# Side-chain edits in a minibinder against a Paenibacillus transcriptional regulator

The target is a transcriptional regulator from Paenibacillus.

Target sequence: MRLSQKSLEIACSILNYQNKRGMPPTVDEIRNFVGLRNRSTVYAHLKKLKEEGVVDWVSGESRTLNVLRSDFVVSEYARLLHEKRSDYIYK

Starting binder sequence: SNESEERRAKAKAISALEILYEILKKRGGERSDRLMKKAARTKRELKEGRISVKTAALFVYETLQELQQ

Co-folded model of the target and the binder:
């Protein structure tokens, strides 16, 4: 199953936050970073990412998000940015 | 306007380059050090408007494919 661009953006935001802060973000911090209105939407993406083996976390514990496949995540995100920017160029 | 979309796309590509840089840093070694320098240069050129988002994104993708060999 292919992951949506938004799901990959969320996974990338976790990686960037971890790199800059030394700890995983909260769900609210992700929501703010990716411009989503509701926490439930972020959780829906996280559940898809977990289903695909990309992220995991400890239920009920904040700041436990862990990206298991960093190379895959950023590779797929870059591919989508490259492919979608072709459509943007023609507008 | 397309300027807002371009700014968002640029930010996303910068984010991907920063993640690539950290992946390379964790791997270490001469090859990774060389690629880290390229990633930093690519990020700078993107910020300065000297390369496109498409070019920067392709660099990230191709670099990660190379690392899987």
């Amino acid at each position: 199953m292919r992951l949506s661009q938004k799901s990959l953006e969320i996974a990338c935001s976790i990686l960037n936050y971890q790199n800059k802060r030394g700890m995983p973000p909260t769900v609210d911090e992700i929501r703010n970073f990716v411009g989503l209105r509701n926490r439930s939407t972020v959780y829906a993406h996280l559940k898809k990412l977990k289903e695909e083996g990309v992220v995991d976390w400890v239920s009920g514990e904040s700041r436990t998000l862990n990206v298991l496949r960093s190379d895959f995540v950023v590779s797929e995100y870059a591919r989508l940015l490259h492919e979608k920017r072709s459509d943007y160029i023609y507008k | 306007s397309n300027e807002s979309e371009e700014r968002r796309a640029k930010a996303k590509a910068i984010s991907a380059l920063e993640i690539l840089y950290e992946i390379l840093k964790k791997r270490g070694g001469e090859r990774s050090d060389r690629l880290m320098k390229k990633a930093a240069r690519t990020k700078r050129e993107l910020k300065e408007g000297r390369i496109s988002v498409k070019t920067a994104a392709l660099f990230v993708y191709e670099t990660l494919q190379e690392l899987q060999q």

All structures and changes in binding described here are computed predictions, and none has been measured.

## Trial 1: E5R+A57L

The starting design serves as the reference, the best binder so far. Its E5 has no lasting contact, while A57, in helix 3, rests against target A78, L81 and H82. Incorporating E5R+A57L is predicted to leave affinity about the same, and the reference stands. Leucine meets the same partners, suggesting room for a larger side chain but little reward.

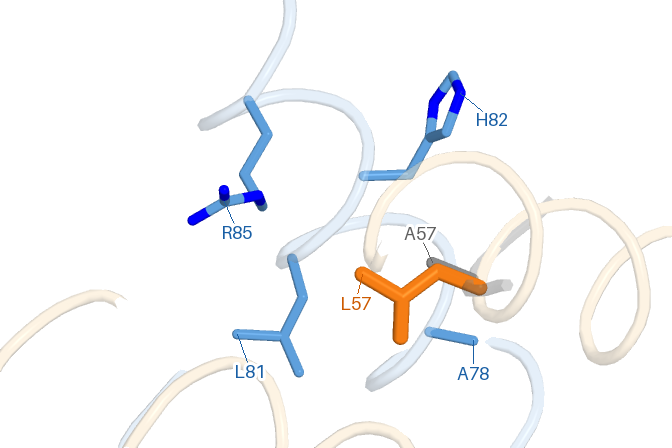
A57L among target A78, L81, H82 and R85, with the old side chain gray, the new one orange and target residues blue. These views use one predicted model apiece and draw its polar contacts as dashes; the text goes by what most predictions agree on, which may be fewer bonds.

## Trial 2: E5F+K12F

Phenylalanine replaces both the unengaged E5 and K12, which reaches from helix 1 to target Y77 and L81. If these edits are introduced, binding is expected to weaken greatly. F5 meets target Y88 and F12 adds target C12, which binder I19 loses. The ring at position 12 may disturb neighboring packing, although neither edit is tested alone.

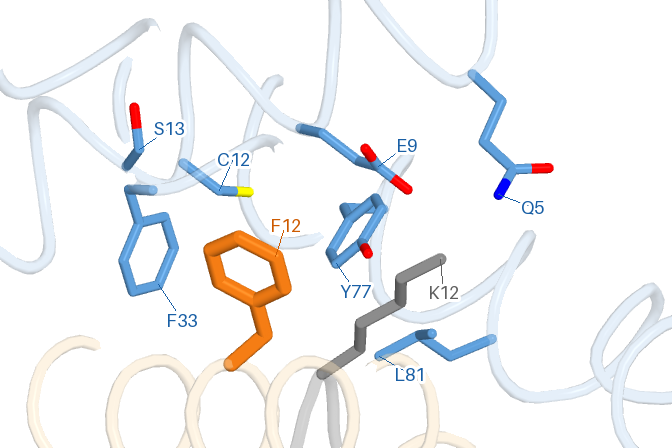
K12F with surrounding target residues, including E9, C12, Y77 and L81.

## Trial 3: N2I+A13L

In helix 1, N2 lies against target Y88 and A13 grazes target L81. Set against the reference, the N2I+A13L variant is a much weaker predicted binder. It has no reliable bound position, so contacts cannot explain the loss.

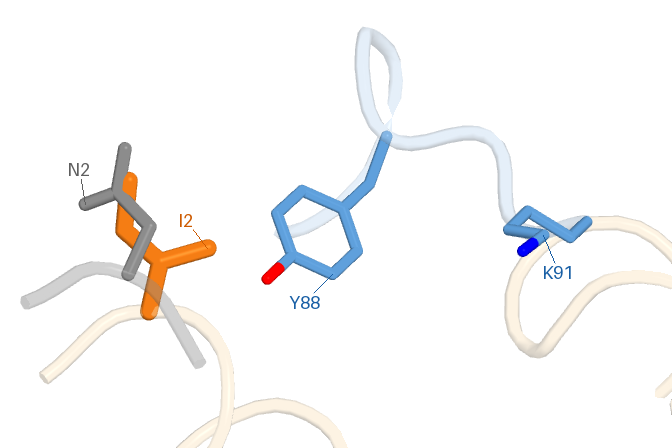
N2I with target Y88 and K91.

## Trial 4: I19T+E22D+Y61F

Binder I19 sits among target C12, L15, N16 and V74, while E22 touches target N19 and Y61 touches target R79. On evaluation, I19T+E22D+Y61F is predicted to bind far more weakly than the reference. The complex is uncertain. Placing small, polar threonine in a largely nonpolar site is a plausible cause, but the shorter acid and the lost tyrosine hydroxyl could contribute.

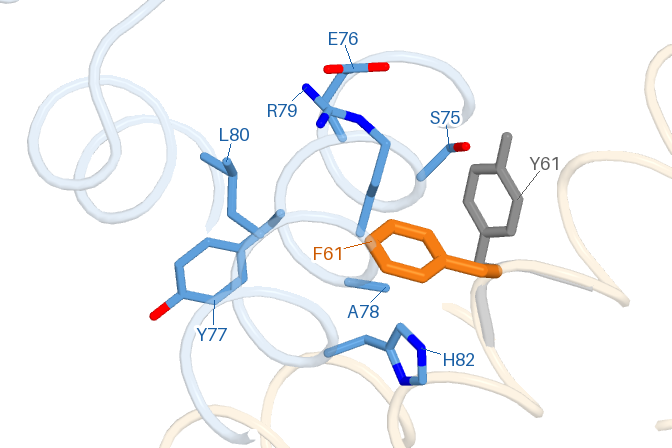
Y61F, with the variant laid onto the earlier design's pose, near target S75, A78, R79 and H82.

## Trial 5: E3K+I19Y+L58R

Binder E3 has no regular partner, I19 occupies the site between target C12 and V74, and L58 leans on target H82. Computationally, the binder carrying E3K+I19Y+L58R binds very unfavorably compared with the reference. No dependable arrangement emerges. Tyrosine may be too bulky for position 19, though the charge changes confound that reading.

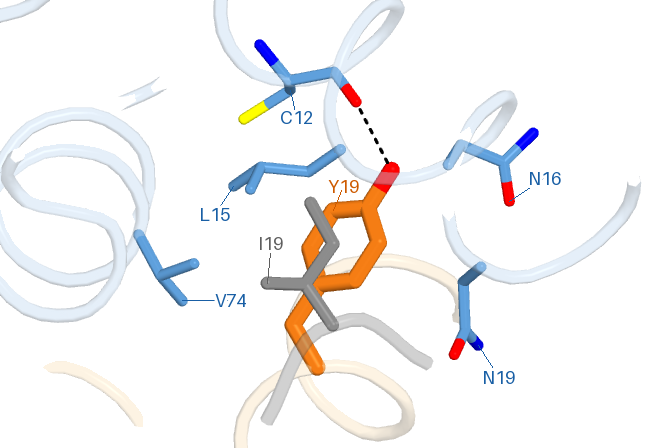
I19Y with target C12, L15, N16, N19 and V74.

## Trial 6: E6R+S15M+E62R

In helix 1, E6 touches target Y88 and S15 hydrogen-bonds to target N16; E62, in helix 3, makes no sustained contact. Adding E6R+S15M+E62R should, by prediction, make binding much tighter, and all three edits enter the reference.

M15 spreads across target C12, S13, N16, F33 and Y77, whereas neither arginine holds on to the target. Methionine is long, flexible and nonpolar, so it probably covers this partly aromatic patch in a way serine cannot, outweighing the lost hydrogen bond. An effect of the two charge reversals remains possible.

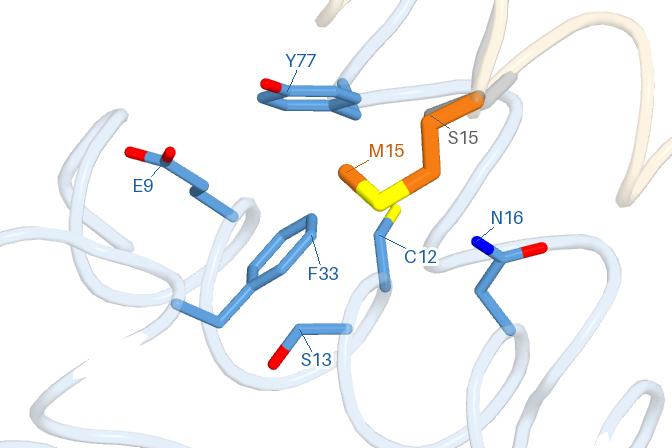
S15M with target E9, C12, S13, N16, F33 and Y77.

## Trial 7: I23N+K54R

Binder I23 touches target D71, and K54 lies against target H82 and the similarly charged K84. Incorporating I23N+K54R is not expected to alter affinity appreciably, so neither edit is kept. N23 hydrogen-bonds to target S70 and D71, and binder R27 gains a salt bridge to that aspartate, while R54 stays near target K84. The new polar bonds may only repay the cost of shedding water.

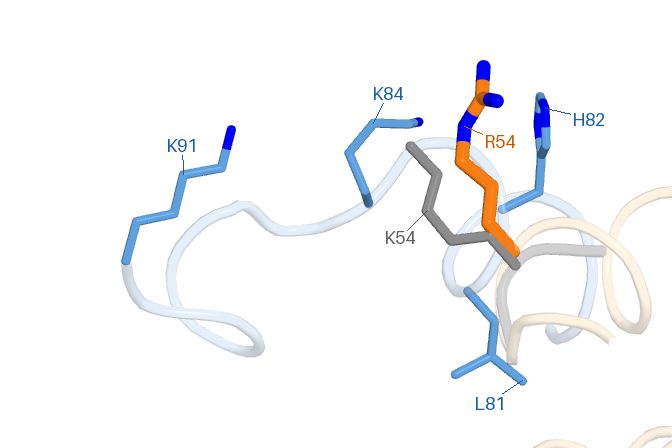
K54R with target L81, H82, K84 and K91.

## Trial 8: E5M+Y61W

Binder E5 brushes target Y88, and Y61 rests on target R79. If E5M+Y61W is introduced, predicted binding stays about the same, leaving the reference unchanged. M5 only skims target I89. W61 extends to target A78 and H82, but binder Q65 loses its hydrogen bond to target S75, so gain and loss may cancel.

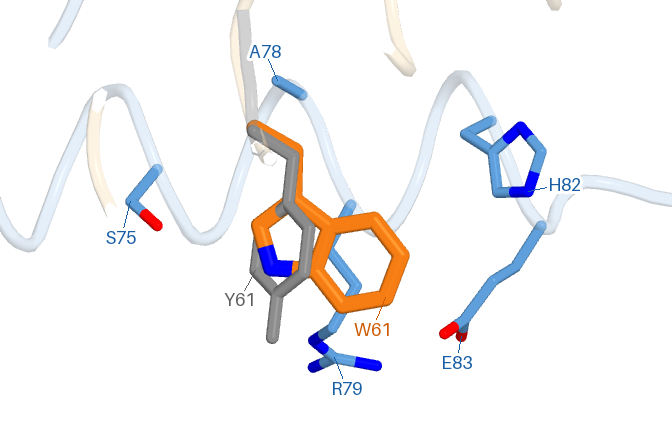
Y61W with target S75, A78, R79, H82 and E83.

## Trial 9: A9G+A16P+V53I

Binder A9 and V53 lack stable contacts, while A16 lightly touches target V74 and Y77. Beside the reference, the A9G+A16P+V53I variant is modelled as a weaker binder. P16 presses on target Y77, which binder K12 no longer contacts; G9 and I53 stay unengaged. Glycine is unusually flexible and proline lacks a backbone hydrogen-bond donor, so both may destabilize helix 1.

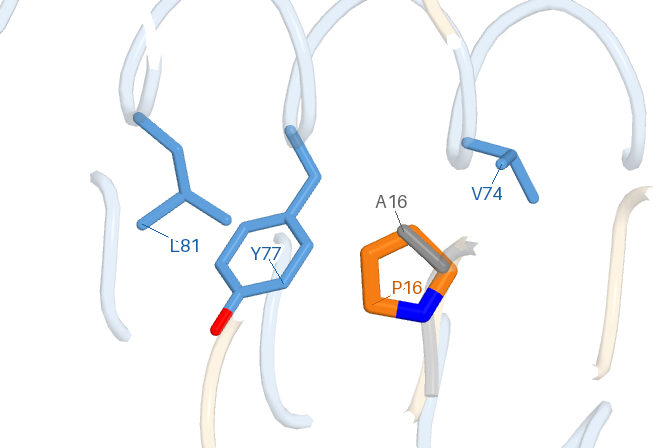
A16P with target V74, Y77 and L81.

## Trial 10: A16F+I23E+K54R

Binder A16 sits just within reach of target V74 and Y77, I23 meets target D71, and K54 meets target H82 and K84. When evaluated, A16F+I23E+K54R shows far weaker computed binding than the reference.

F16 contacts target V74, Y77, A78 and L81, while E23 and R54 hydrogen-bond to target S70 and the H82 backbone, respectively. However, binder M15 loses target S13 and F33, and K12 loses target L81. The ring may wedge these neighbors away, and E23 may be repelled by target D71.

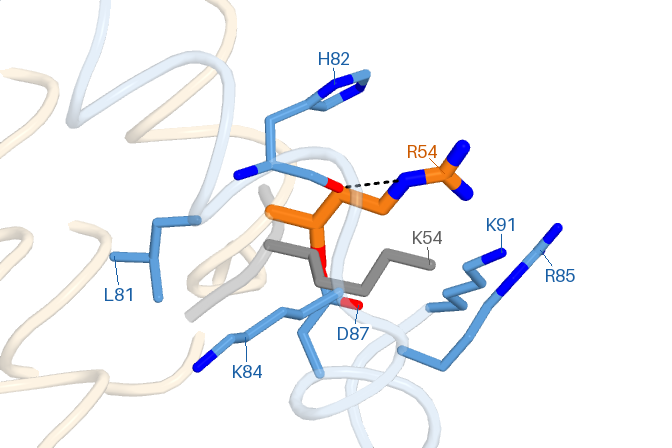
K54R with nearby target residues, including L81, H82, K84 and R85.

## Trial 11: M15E+E22K

Binder M15 covers target C12, S13, N16, F33 and Y77, and E22 touches target N19. In the calculation, the binder carrying M15E+E22K binds much less favorably than the reference. K22 gains a hydrogen bond to target N19, but E15 retains only target N16, and binder I19 loses target C12. A charged carboxylate is probably a poor substitute for methionine on this patch.

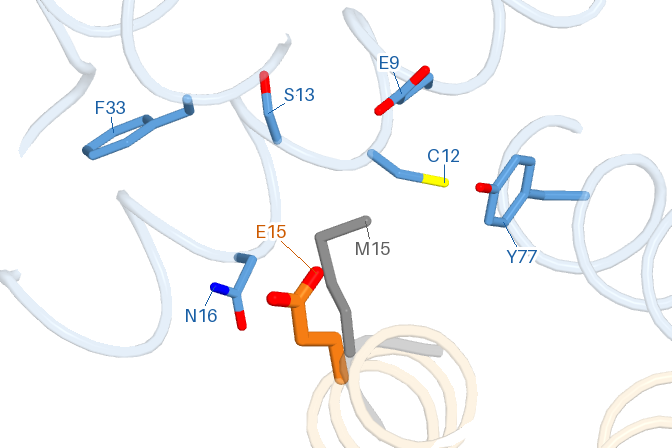
M15E with target E9, C12, S13, N16, F33 and Y77.

## Trial 12: K12Y+M15N+L58H

Binder K12 lies along target Y77 and L81, M15 covers the patch around target F33, and L58 touches target H82. Adding K12Y+M15N+L58H is expected to make binding much weaker. Y12 exchanges target L81 for E9, and H58 keeps its partner. N15 hydrogen-bonds to target N16 but leaves the rest of the patch, much like the original serine. Lost nonpolar coverage is again a likely contributor.

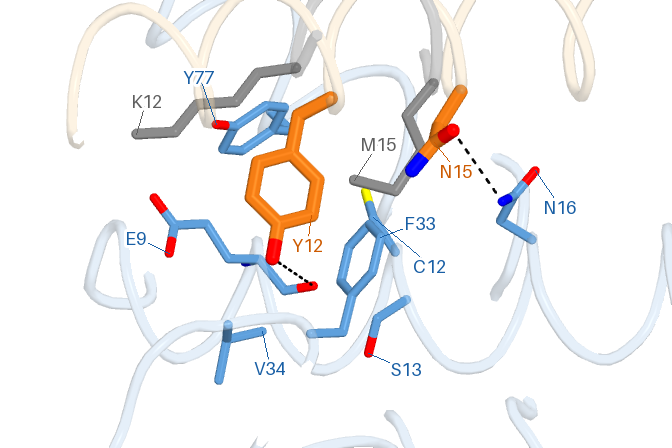
M15N and K12Y with target residues including E9, C12, N16, F33 and Y77.

## Trial 13: A13N+M15A+A57V

Binder A13 grazes target L81, M15 spans the patch around target F33, and A57 faces target A78, L81 and H82. Incorporating A13N+M15A+A57V is predicted to reduce affinity sharply. The binder cannot be placed with confidence. Alanine presumably lacks the reach of methionine, and asparagine and valine both suit helices less well than the alanines they replace.

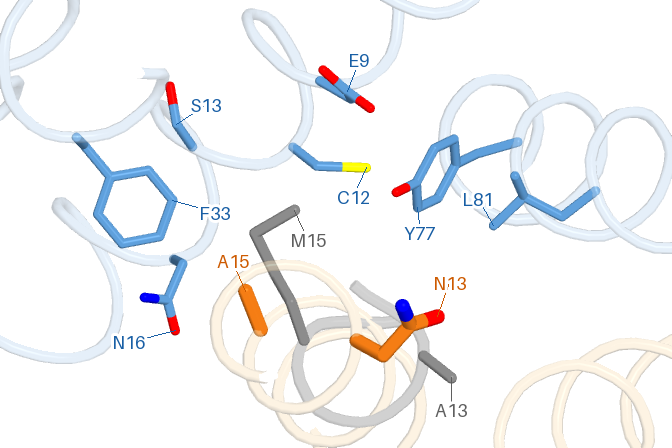
M15A and A13N with target residues including C12, N16, F33, Y77 and L81.

## Trial 14: K12H+A16G

Binder K12 contacts target Y77 and L81, and A16, one turn along, brushes target V74 and Y77. If K12H+A16G is introduced, modelled binding weakens greatly. H12 keeps the lysine's partners and hydrogen-bonds to target E9 and Y77, while G16 skims target V74. Binder M15, though unedited, loses target S13, F33 and Y77, suggesting that its fit depends on its neighbors.

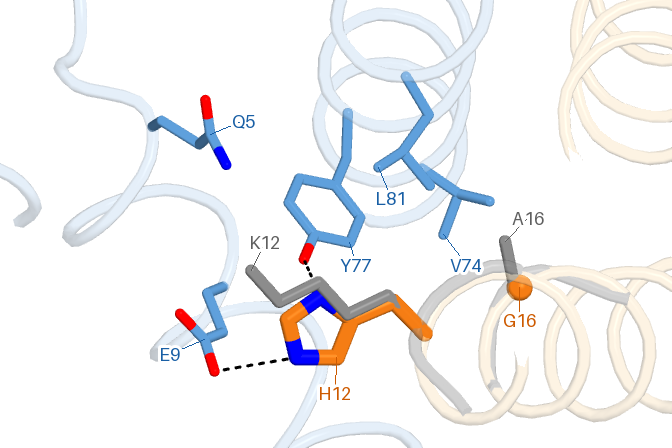
K12H and A16G with target Q5, E9, V74, Y77 and L81.

## Trial 15: M15E+K54E+V60I

Binder M15 occupies the patch that includes target F33 and Y77; in helix 3, K54 adjoins target H82 and K84, and V60 meets target A78. Relative to the reference, the M15E+K54E+V60I variant is a far weaker predicted binder. No trustworthy complex results. Any attraction between E54 and target K84 may be outweighed by the glutamate at position 15, as trial 11 would suggest.

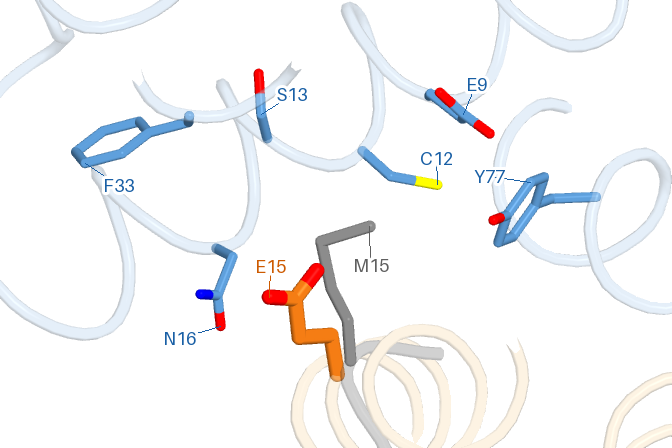
M15E shown with target C12, N16, F33, Y77 and their neighbors.

## Trial 16: E22A+I23M

Late in helix 1, E22 touches target N19 and I23 touches target D71. On evaluation, E22A+I23M is predicted to bind about as strongly as the reference, which is retained. Both new side chains keep those partners, so neither the charge at position 22 nor the branching at 23 appears essential.

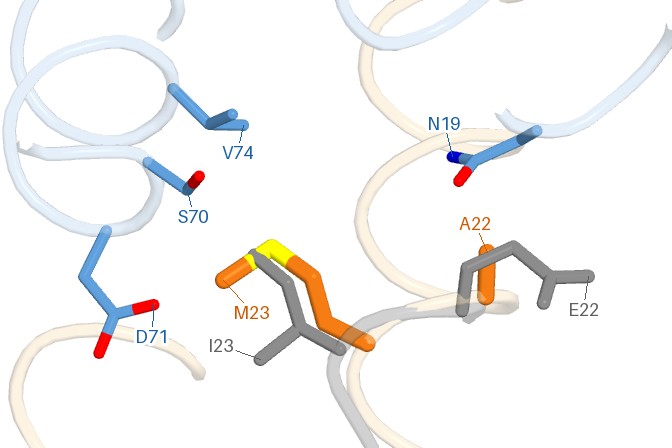
I23M and E22A with target N19, S70, D71 and V74.

## Trial 17: I19L+L64F

Binder I19 sits among target C12, L15, N16 and V74, while L64, in helix 3, meets target V74 and S75. Computationally, the binder carrying I19L+L64F binds favorably compared with the reference and takes its place.

L19 keeps the same partners, F64 adds target D71, and binder I23 gains target S70. Binder K54 hydrogen-bonds to the backbone of target K84, although M15 loses target S13 and Q65 loses its bond to target S75. Leucine's different branching and the broader ring may fit more closely around target V74, but their contributions cannot be separated.

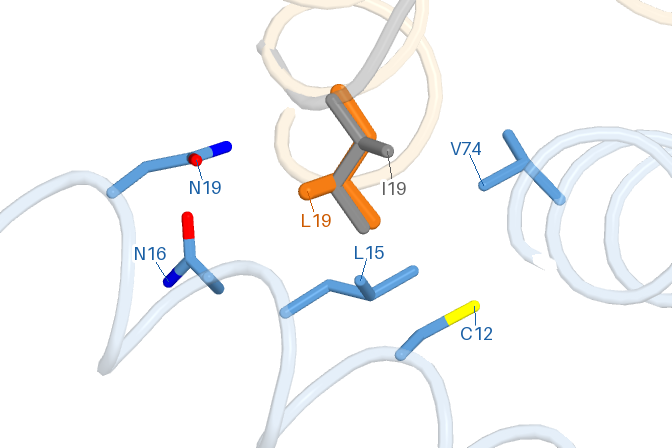
I19L with target C12, L15, N16, N19 and V74.

## Trial 18: E5Q+L19Y

Binder E5 has no persistent partner, whereas L19 nestles among target C12, L15, N16 and V74. Adding E5Q+L19Y is expected to make binding far weaker. The bound arrangement is unresolved, as with Y19 in trial 5, which strengthens the inference that this site cannot accommodate tyrosine.

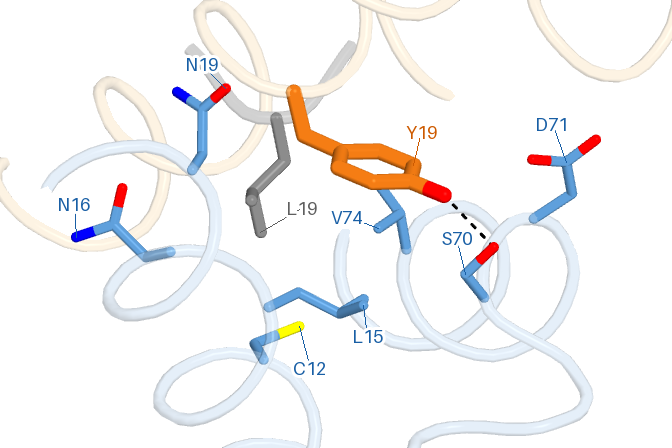
L19Y with target residues including C12, L15, N16 and V74.

## Trial 19: K12A+I23R+V60A

Binder K12 touches target Y77 and L81, I23 touches target S70, D71 and V74, and V60 rests on target A78. Incorporating K12A+I23R+V60A is predicted to reduce affinity. The binder shifts on the target, with A12 keeping its partners and R23 forming a salt bridge to target D71. However, R23 gives up target S70 and V74, and A60 scarcely reaches target A78. Thinner packing probably outweighs the new charge pair.

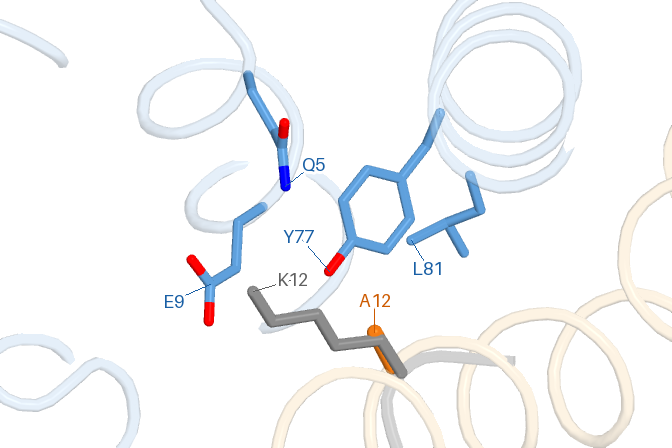
K12A with target Q5, E9, Y77 and L81.

## The final design: E6R+S15M+I19L+E62R+L64F

The best design overall is the reference from trial 17, which also carries the edits of trial 6. It is predicted to bind far better than the starting design, with a confidently modelled interface.

Final binder sequence: SNESERRRAKAKAIMALELLYEILKKRGGERSDRLMKKAARTKRELKEGRISVKTAALFVYRTFQELQQ

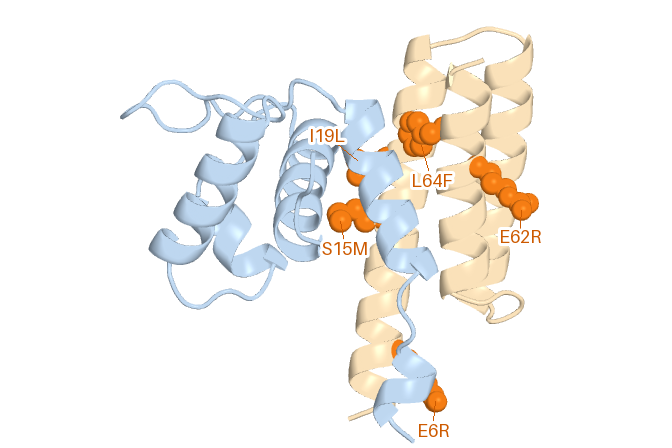
The whole final complex, with the target pale blue, the binder pale orange and side chains that differ from the start as orange spheres.

The predictions favor well-fitted nonpolar side chains on helix 1: methionine at position 15 to cover target C12, N16, F33 and Y77, and leucine or isoleucine at 19 between target C12, L15, N16 and V74. They also favor keeping binder K12 and A16, since every variant replacing either fares worse, though always alongside other edits.

On helix 3, the favored design places F64 against target D71, V74 and S75, V60 against target A78, Y61 against target R79, and A57 and L58 near target H82. Polar support comes from binder E18, paired with target K20, and from K54, hydrogen-bonded to target H82 and K84. Binder positions 22 and 23 appear tolerant, and leucine at 57 or tryptophan at 61 is accepted without evident gain.

The predictions argue against short or charged residues at binder position 15, tyrosine or threonine at 19, and glycine, proline or phenylalanine at 16. They also disfavor hydrogen bonds and salt bridges acquired at the expense of nonpolar packing.